# Side-chain choices in a nanobody against a ketosteroid isomerase-related protein

The target, a ketosteroid isomerase-related protein from the Terrabacteria group: MTKNQEFFQKVNEAFASGDVDFLMENLAEDIQWEMVGNQKIQGKESVMEMLEPMRGVTLKDYVTNNIITHGNVAVIEGKMTVPDDGKDKTYAFCDIYKLHKFKNGKIKELTAFLIEVDEA

The starting nanobody: QVQLVESGGGLVQAGGSLRLSCAASGLTSIIGADAWFRRAPGKEREFVAAIDIALGILYYADSVKGRFTISRDHAKNTVSLQMNSLRPEDTAVYYCAAMVKSSFEGIRRPDGYDYWGQGTRVTVSA

The two are predicted to dock like this:
């Protein structure tokens, strides 16, 4: 596992456990965070504001299938399950990250795709 | 404290469209979810739509799926509800609501929300 793959493994673990401090520490100042079909959030301060309410919120059945890295770009895809009105709903995610530089980079861009899927 | 003010209500014919907007002021940086609820005359408040802000998960009541779209503009601290293909059954007072701490179990329930607007009236004529 490369150093960037190890970094993105930690990013995934932070999302799954609501470790917002880890996420906030690794944002570039000019980050753009897009939730496709939803909204774009521009800038580190705004992204930190968005993340704060998820502090300590744990995602159940958070599974990473693939971490693909090439240079300063990464793709992380997997599935997660969230409760919804007494039922569990499963979502597939495919998140595209761009670091501001190849080595020891901060997250400069995140493009997140999230699709509700049927339970298997 | 967060203050929510709805706008965009009015009269519209069936099949028409309206866009509701909810402006938030105060300590909005601590909001984890936004929602729309509605109350028809003589009925209890019912869930319409919600957005979990960090994850971007969208929630819709079955009765509005495919017709209504919730969206949020973080820079303006506004949440909107685009209502297309309106029906007389959509006639209600529409309320926006905000939840401080993200809660999947509370997202569709009125008691899951900490702040409420005063409502905007939508009337859909046949």

The site combines a target helix bearing E49, M50, P53 and M54 with nearby strands and loops, and much of it is hydrophobic. In the starting binder, CDR2 residues A54, L55 and I57 cover target M54, L59, V82, Y91 and L114. From CDR3, F104 lies against target V57, L59, V82 and P83, while R108 forms a salt bridge with target D84.

Numbering runs sequentially along each chain, with no antibody scheme. All structures are computed, and the effects on binding are estimates that no experiment has tested. Each step modifies the working design, the best so far, beginning with the starting nanobody.

## L55I+G56V

The L55I+G56V variant is predicted to bind better than the working design. Agree or disagree?

Disagree; it is predicted to bind worse. In CDR2, V56 rests against target M35 and N38 but lacks glycine's backbone hydrogen bond to N38. I55 gives up leucine's contact with target L59 and only grazes M80 and L114. Two β-branched residues may fit this loop poorly, though neither can be blamed alone.

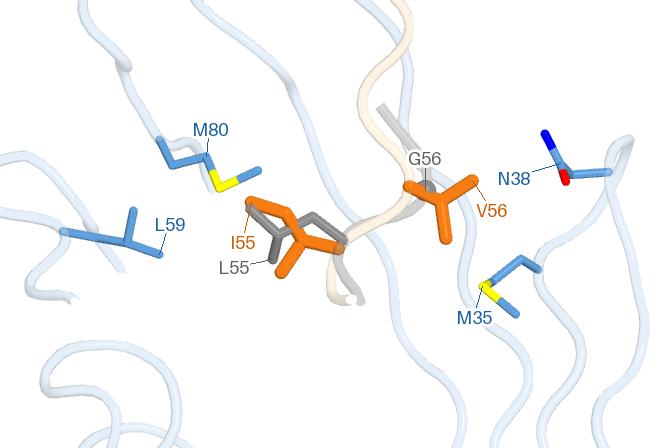
L55I+G56V beside target M35, N38, L59 and M80, with old side chains gray, new ones orange and target residues blue. Dashes in these pictures mark polar contacts in a single prediction; the text goes by what most predictions agree on, which may be fewer bonds.

## I31L

Is the I31L variant expected to bind less well than the working design?

No, about as well. Either isomer at this CDR1 position only brushes target P53, so the branching probably matters little. I31 stays.

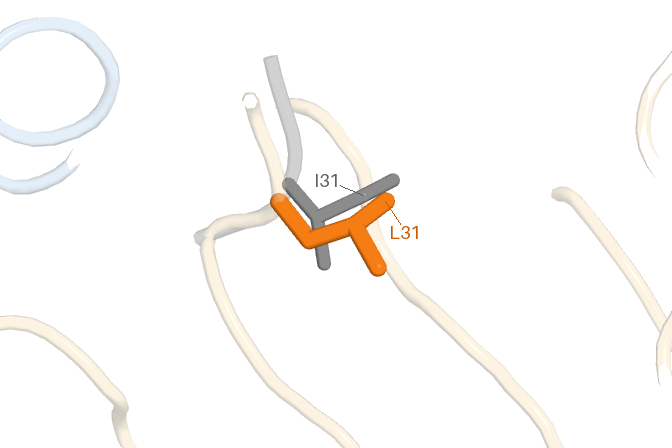
I31L, with no target residue close enough to draw.

## I30G

In which direction does I30G shift predicted affinity?

Upward, and I30G joins the working design. Isoleucine at this CDR1 position skims target P53, and glycine makes equally faint contact with E49 and P53. Binder S29 also leaves target E49. These contacts do not explain the gain, though glycine may let the loop adopt a more comfortable shape.

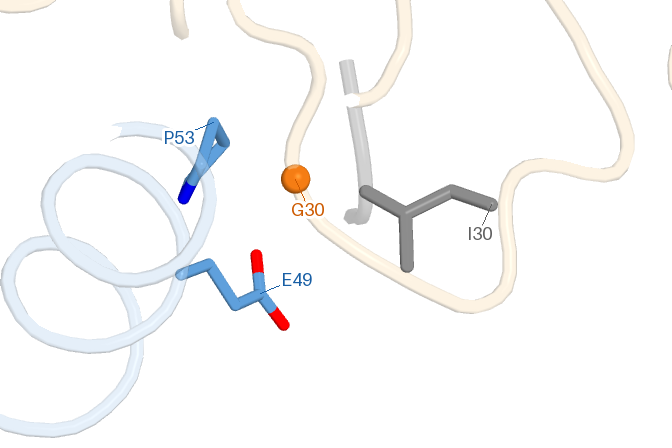
I30G beside target E49 and P53.

## A54I

A54I makes a better binder than the working design in the model. Agree or disagree?

Disagree; the two are about equal, and A54 stays. Alanine in CDR2 has only marginal contacts, whereas isoleucine nestles against target W33, M50, L51 and M54. However, binder H74, K101 and S102 lose hydrogen bonds to target Q39, R55 and P53, respectively. Those losses may cancel the added hydrophobic burial.

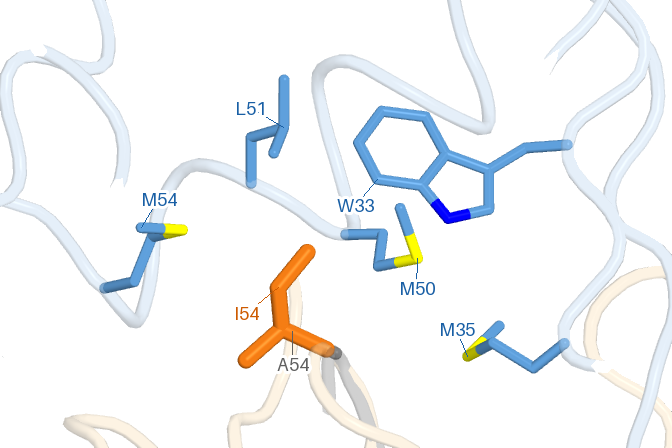
A54I among target W33, M35, M50, L51 and M54.

## S102T

Does S102T weaken predicted binding relative to the working design?

No, it is predicted to bind better, and it is carried forward. This CDR3 residue keeps its backbone-to-backbone hydrogen bond with target P53, but trades serine's additional bond to P53 for contact with target M54. Binder F104 also reaches M54, and binder E105 meets target P83. Threonine's extra methyl group plausibly suits the nonpolar methionine.

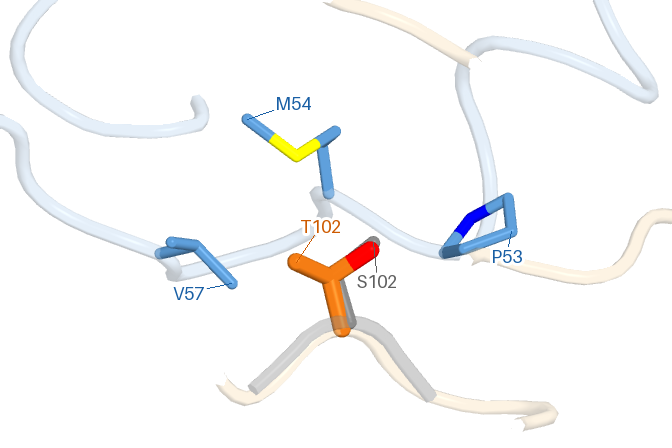
S102T beside target P53, M54 and V57.

## V100K

Which way is V100K expected to move affinity?

Neither way, so V100 stays. Valine and lysine at this CDR3 position both make only glancing contact with target P53, and the new charge finds no partner on the target.

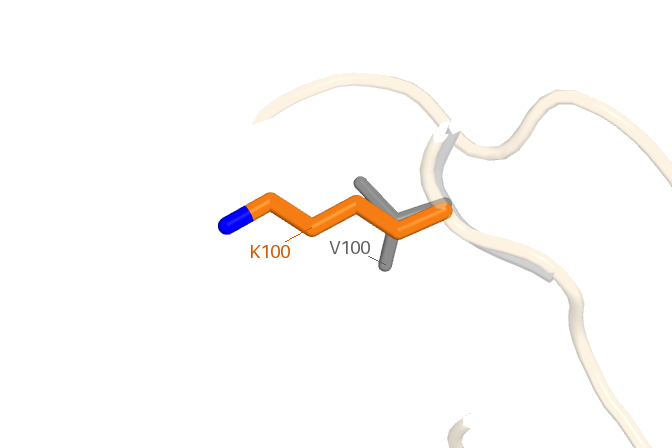
V100K, with no target residue near enough to show.

## G56A+I57L

G56A+I57L improves on the working design's predicted binding. Agree or disagree?

Disagree; it is about equal and is not kept. In CDR2, L57 covers target V82, Y91 and L114 just as isoleucine does. A56 exchanges the backbone hydrogen bond to target N38 for contact with M35 and N38. That bond also disappears with L55I+G56V, so its loss alone probably does not explain that earlier decline.

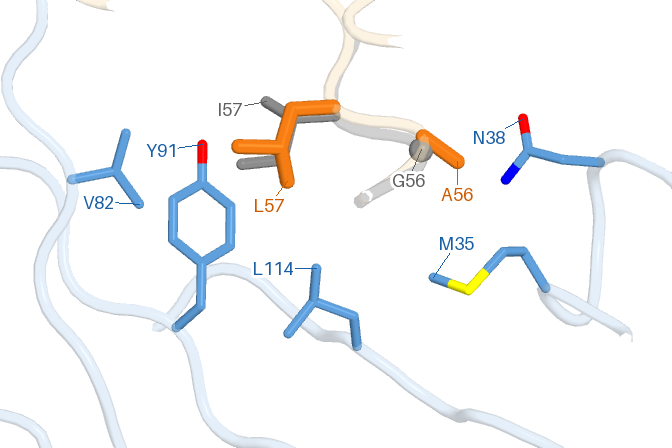
G56A+I57L with target M35, N38, V82, Y91 and L114.

## V100L

Is the V100L variant predicted to bind less well than the working design?

No, just as well, and the working design is unchanged. Leucine, like valine and lysine, hardly reaches target P53. Binder position 100 seems too peripheral for these differences in size and charge to register.

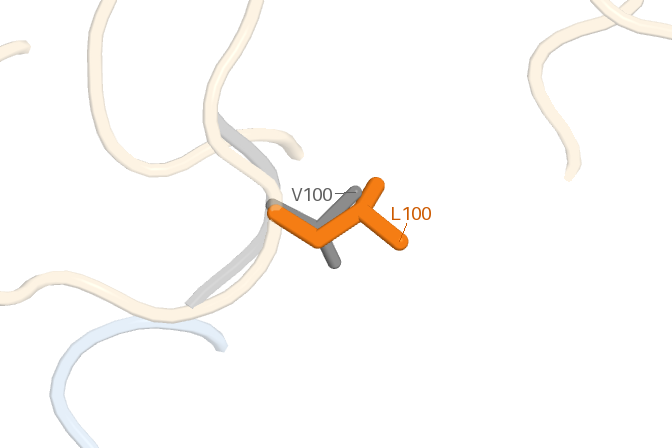
V100L, with no target residue within drawing range.

## K101G

In which direction does K101G move computed affinity?

Sharply downward, so K101 stays. Lysine and glycine both only graze target P53, but their CDR3 neighbors shift. Binder T102 and F104 lose contact with target M54, and T102 replaces its backbone-to-backbone bond to P53 with a different hydrogen bond. A flexible glycine may loosen the loop that presents these residues.

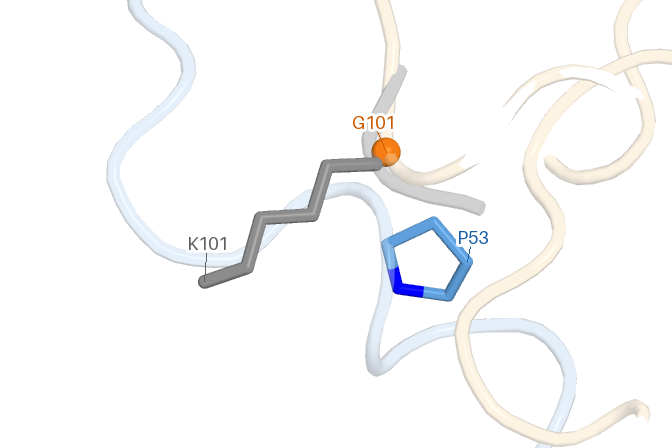
K101G beside target P53.

## D52Q+G106K

The D52Q+G106K variant is predicted to bind better than the working design. Agree or disagree?

Agree, and both substitutions are carried forward. In CDR2, D52 has no lasting target contact, while Q52 just reaches target M54. CDR3 position 106 has none before or after, and binder I57 loses target V82. The contacts do not account for the gain. Both substitutions make the binder more positive, which might suit a site with several acidic residues, but their contributions cannot be separated.

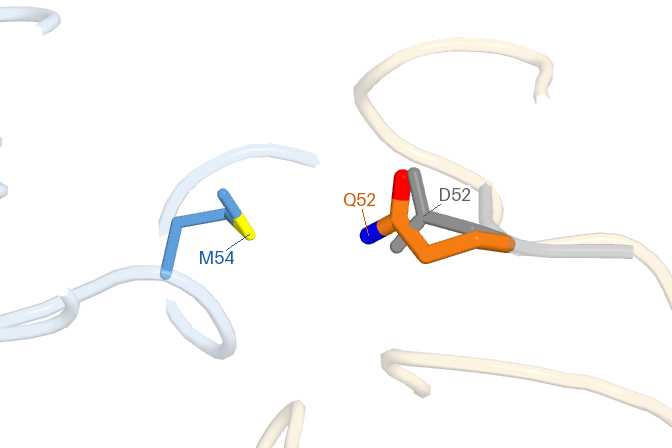
D52Q beside target M54.

## E105D

Does the E105D variant bind less well than the working design in the model?

No, about equally well, and E105 stays. Both acidic side chains lean on target P83 from CDR3, so shortening this one preserves its charge and its contact.

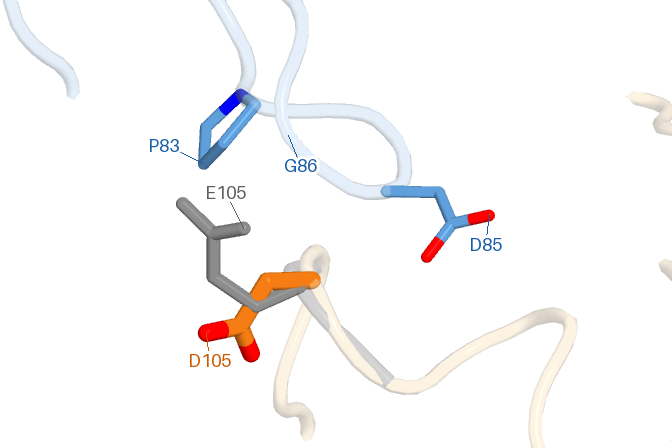
E105D beside target P83, D85 and G86.

## I53K

Which way does I53K shift predicted affinity?

Downward, so I53 stays. Isoleucine in CDR2 lightly touches target M35, Q39 and M50. Lysine presses more closely on M50, and contacts appear elsewhere, including a hydrogen bond from binder H74 to target S46. Such gains do not explain a decline. One possibility is the cost of stripping water from a charged side chain beside methionine.

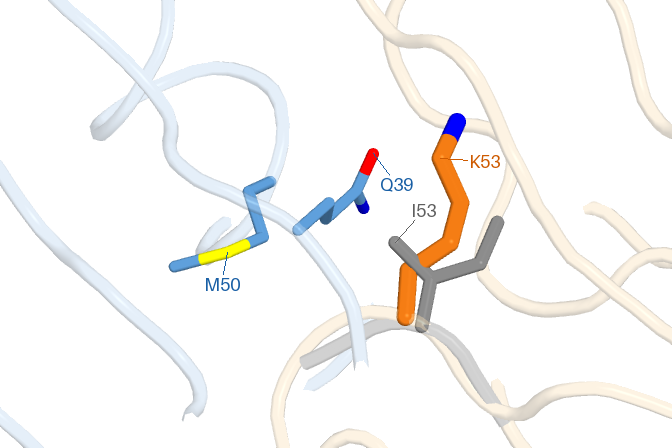
I53K beside target Q39 and M50.

## L55F

L55F is expected to give a better binder than the working design. Agree or disagree?

Disagree; predicted binding is about equal, and L55 stays. This CDR2 leucine now rests on target M80, and phenylalanine extends across M54 and L59 as well. The hydrophobic patch appears to accept a ring without rewarding it.

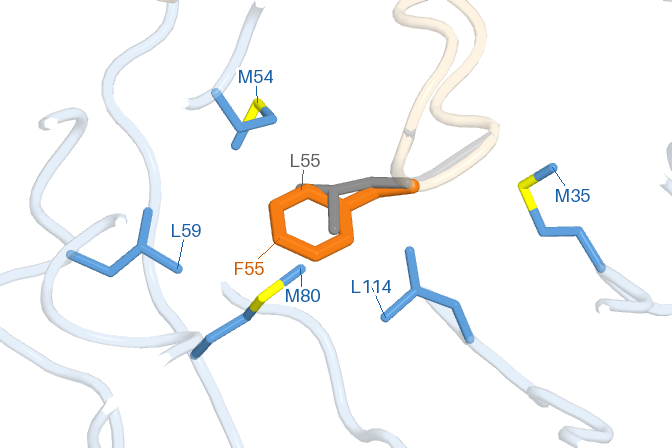
L55F among target M35, M54, L59, M80 and L114.

## G32A+K101R

Is G32A+K101R predicted to bind less well than the working design?

No, about as well, and neither substitution is kept. A32 in CDR1 sits more firmly on target P53 than glycine does, while R101 loses lysine's faint contacts with target P53, R55 and V57. Binder T102 gains target V57 but loses its backbone bond to P53. Set beside K101G, this suggests that a long or positive side chain at binder position 101 helps without gripping the target directly.

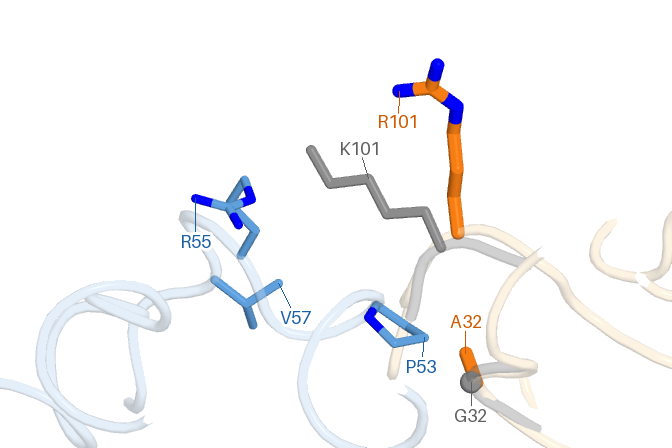
G32A+K101R with target P53, R55 and V57.

## G32A+L58P

In which direction is G32A+L58P expected to shift affinity?

In neither, and the pair is set aside. Here A32, like glycine, only skims target P53, and P58 in CDR2 drops leucine's slight contact with target N38. Binder T102 again trades its backbone bond to target P53 for contact with V57, while binder F104 leaves target M54 and V57. The contacts do not show why these losses are tolerated.

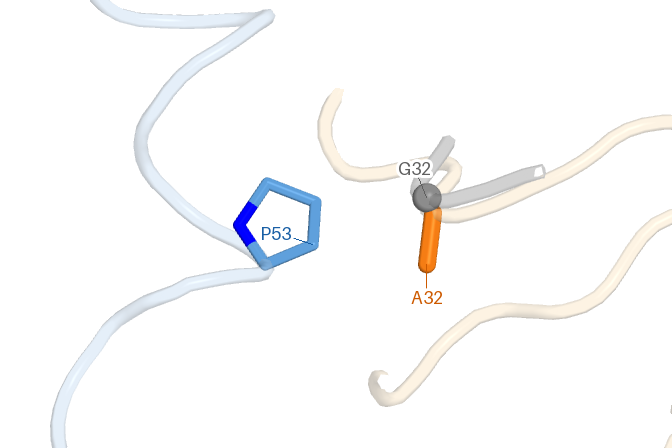
G32A beside target P53.

## G32F

The G32F variant has better predicted binding than the working design. Agree or disagree?

Disagree; they are about level, so G32 stays. Where glycine scarcely meets target P53, the ring covers both P53 and M54. Binder T102 meanwhile loses its backbone bond to P53 and its contact with M54. CDR1 and CDR3 may be competing for the same stretch of helix.

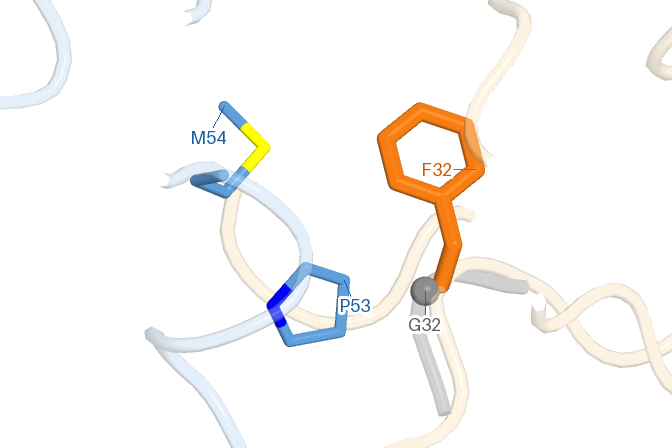
G32F beside target P53 and M54.

## I31V

Is I31V expected to bind less well than the working design?

No, just as well, and I31 stays. Valine has the same slight contact with target P53 as isoleucine and leucine, suggesting little preference among them at this CDR1 position.

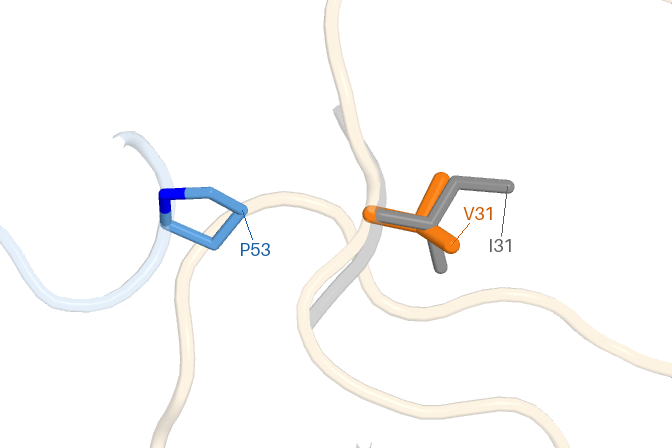
I31V beside target P53.

## I30G+D52Q+S102T+G106K

The best design of the series carries these substitutions and is predicted to bind far better than the starting nanobody, with a confidently modeled interface.

Its sequence: QVQLVESGGGLVQAGGSLRLSCAASGLTSGIGADAWFRRAPGKEREFVAAIQIALGILYYADSVKGRFTISRDHAKNTVSLQMNSLRPEDTAVYYCAAMVKTSFEKIRRPDGYDYWGQGTRVTVSA

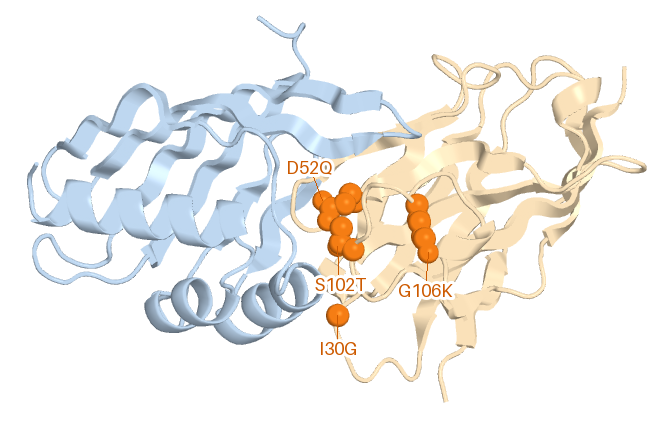
The whole complex, with the target pale blue, the binder pale orange and the side chains that differ from the start as orange spheres.

## What this target wants from a binder

The predictions favor a hydrophobic core built from CDR2 and CDR3. Binder A54 meets target M54, L55 meets target M80, and I57 meets target Y91 and L114. The aromatic binder F104 spans target M54, V57, L59, V82 and P83. At binder position 102, threonine is favored over serine, probably because it adds nonpolar contact to a backbone hydrogen bond.

Around this core, binder G56 and framework H74 make backbone hydrogen bonds with target N38 and Q39. Binder Y59 and the positive R108 engage target D84, and either acidic residue serves at binder position 105. Y59, H74, F104 and R108 are never varied, so their importance is inferred from contacts alone.

Positions with little direct contact also count. The predictions favor glycine at binder position 30, Q52 together with K106, and a long, basic residue at 101. They argue most strongly against glycine at 101, and also against lysine at 53 and the L55I+G56V pair. Extra hydrophobic bulk at binder positions 32, 54 or 55 adds local contact without improving predicted binding.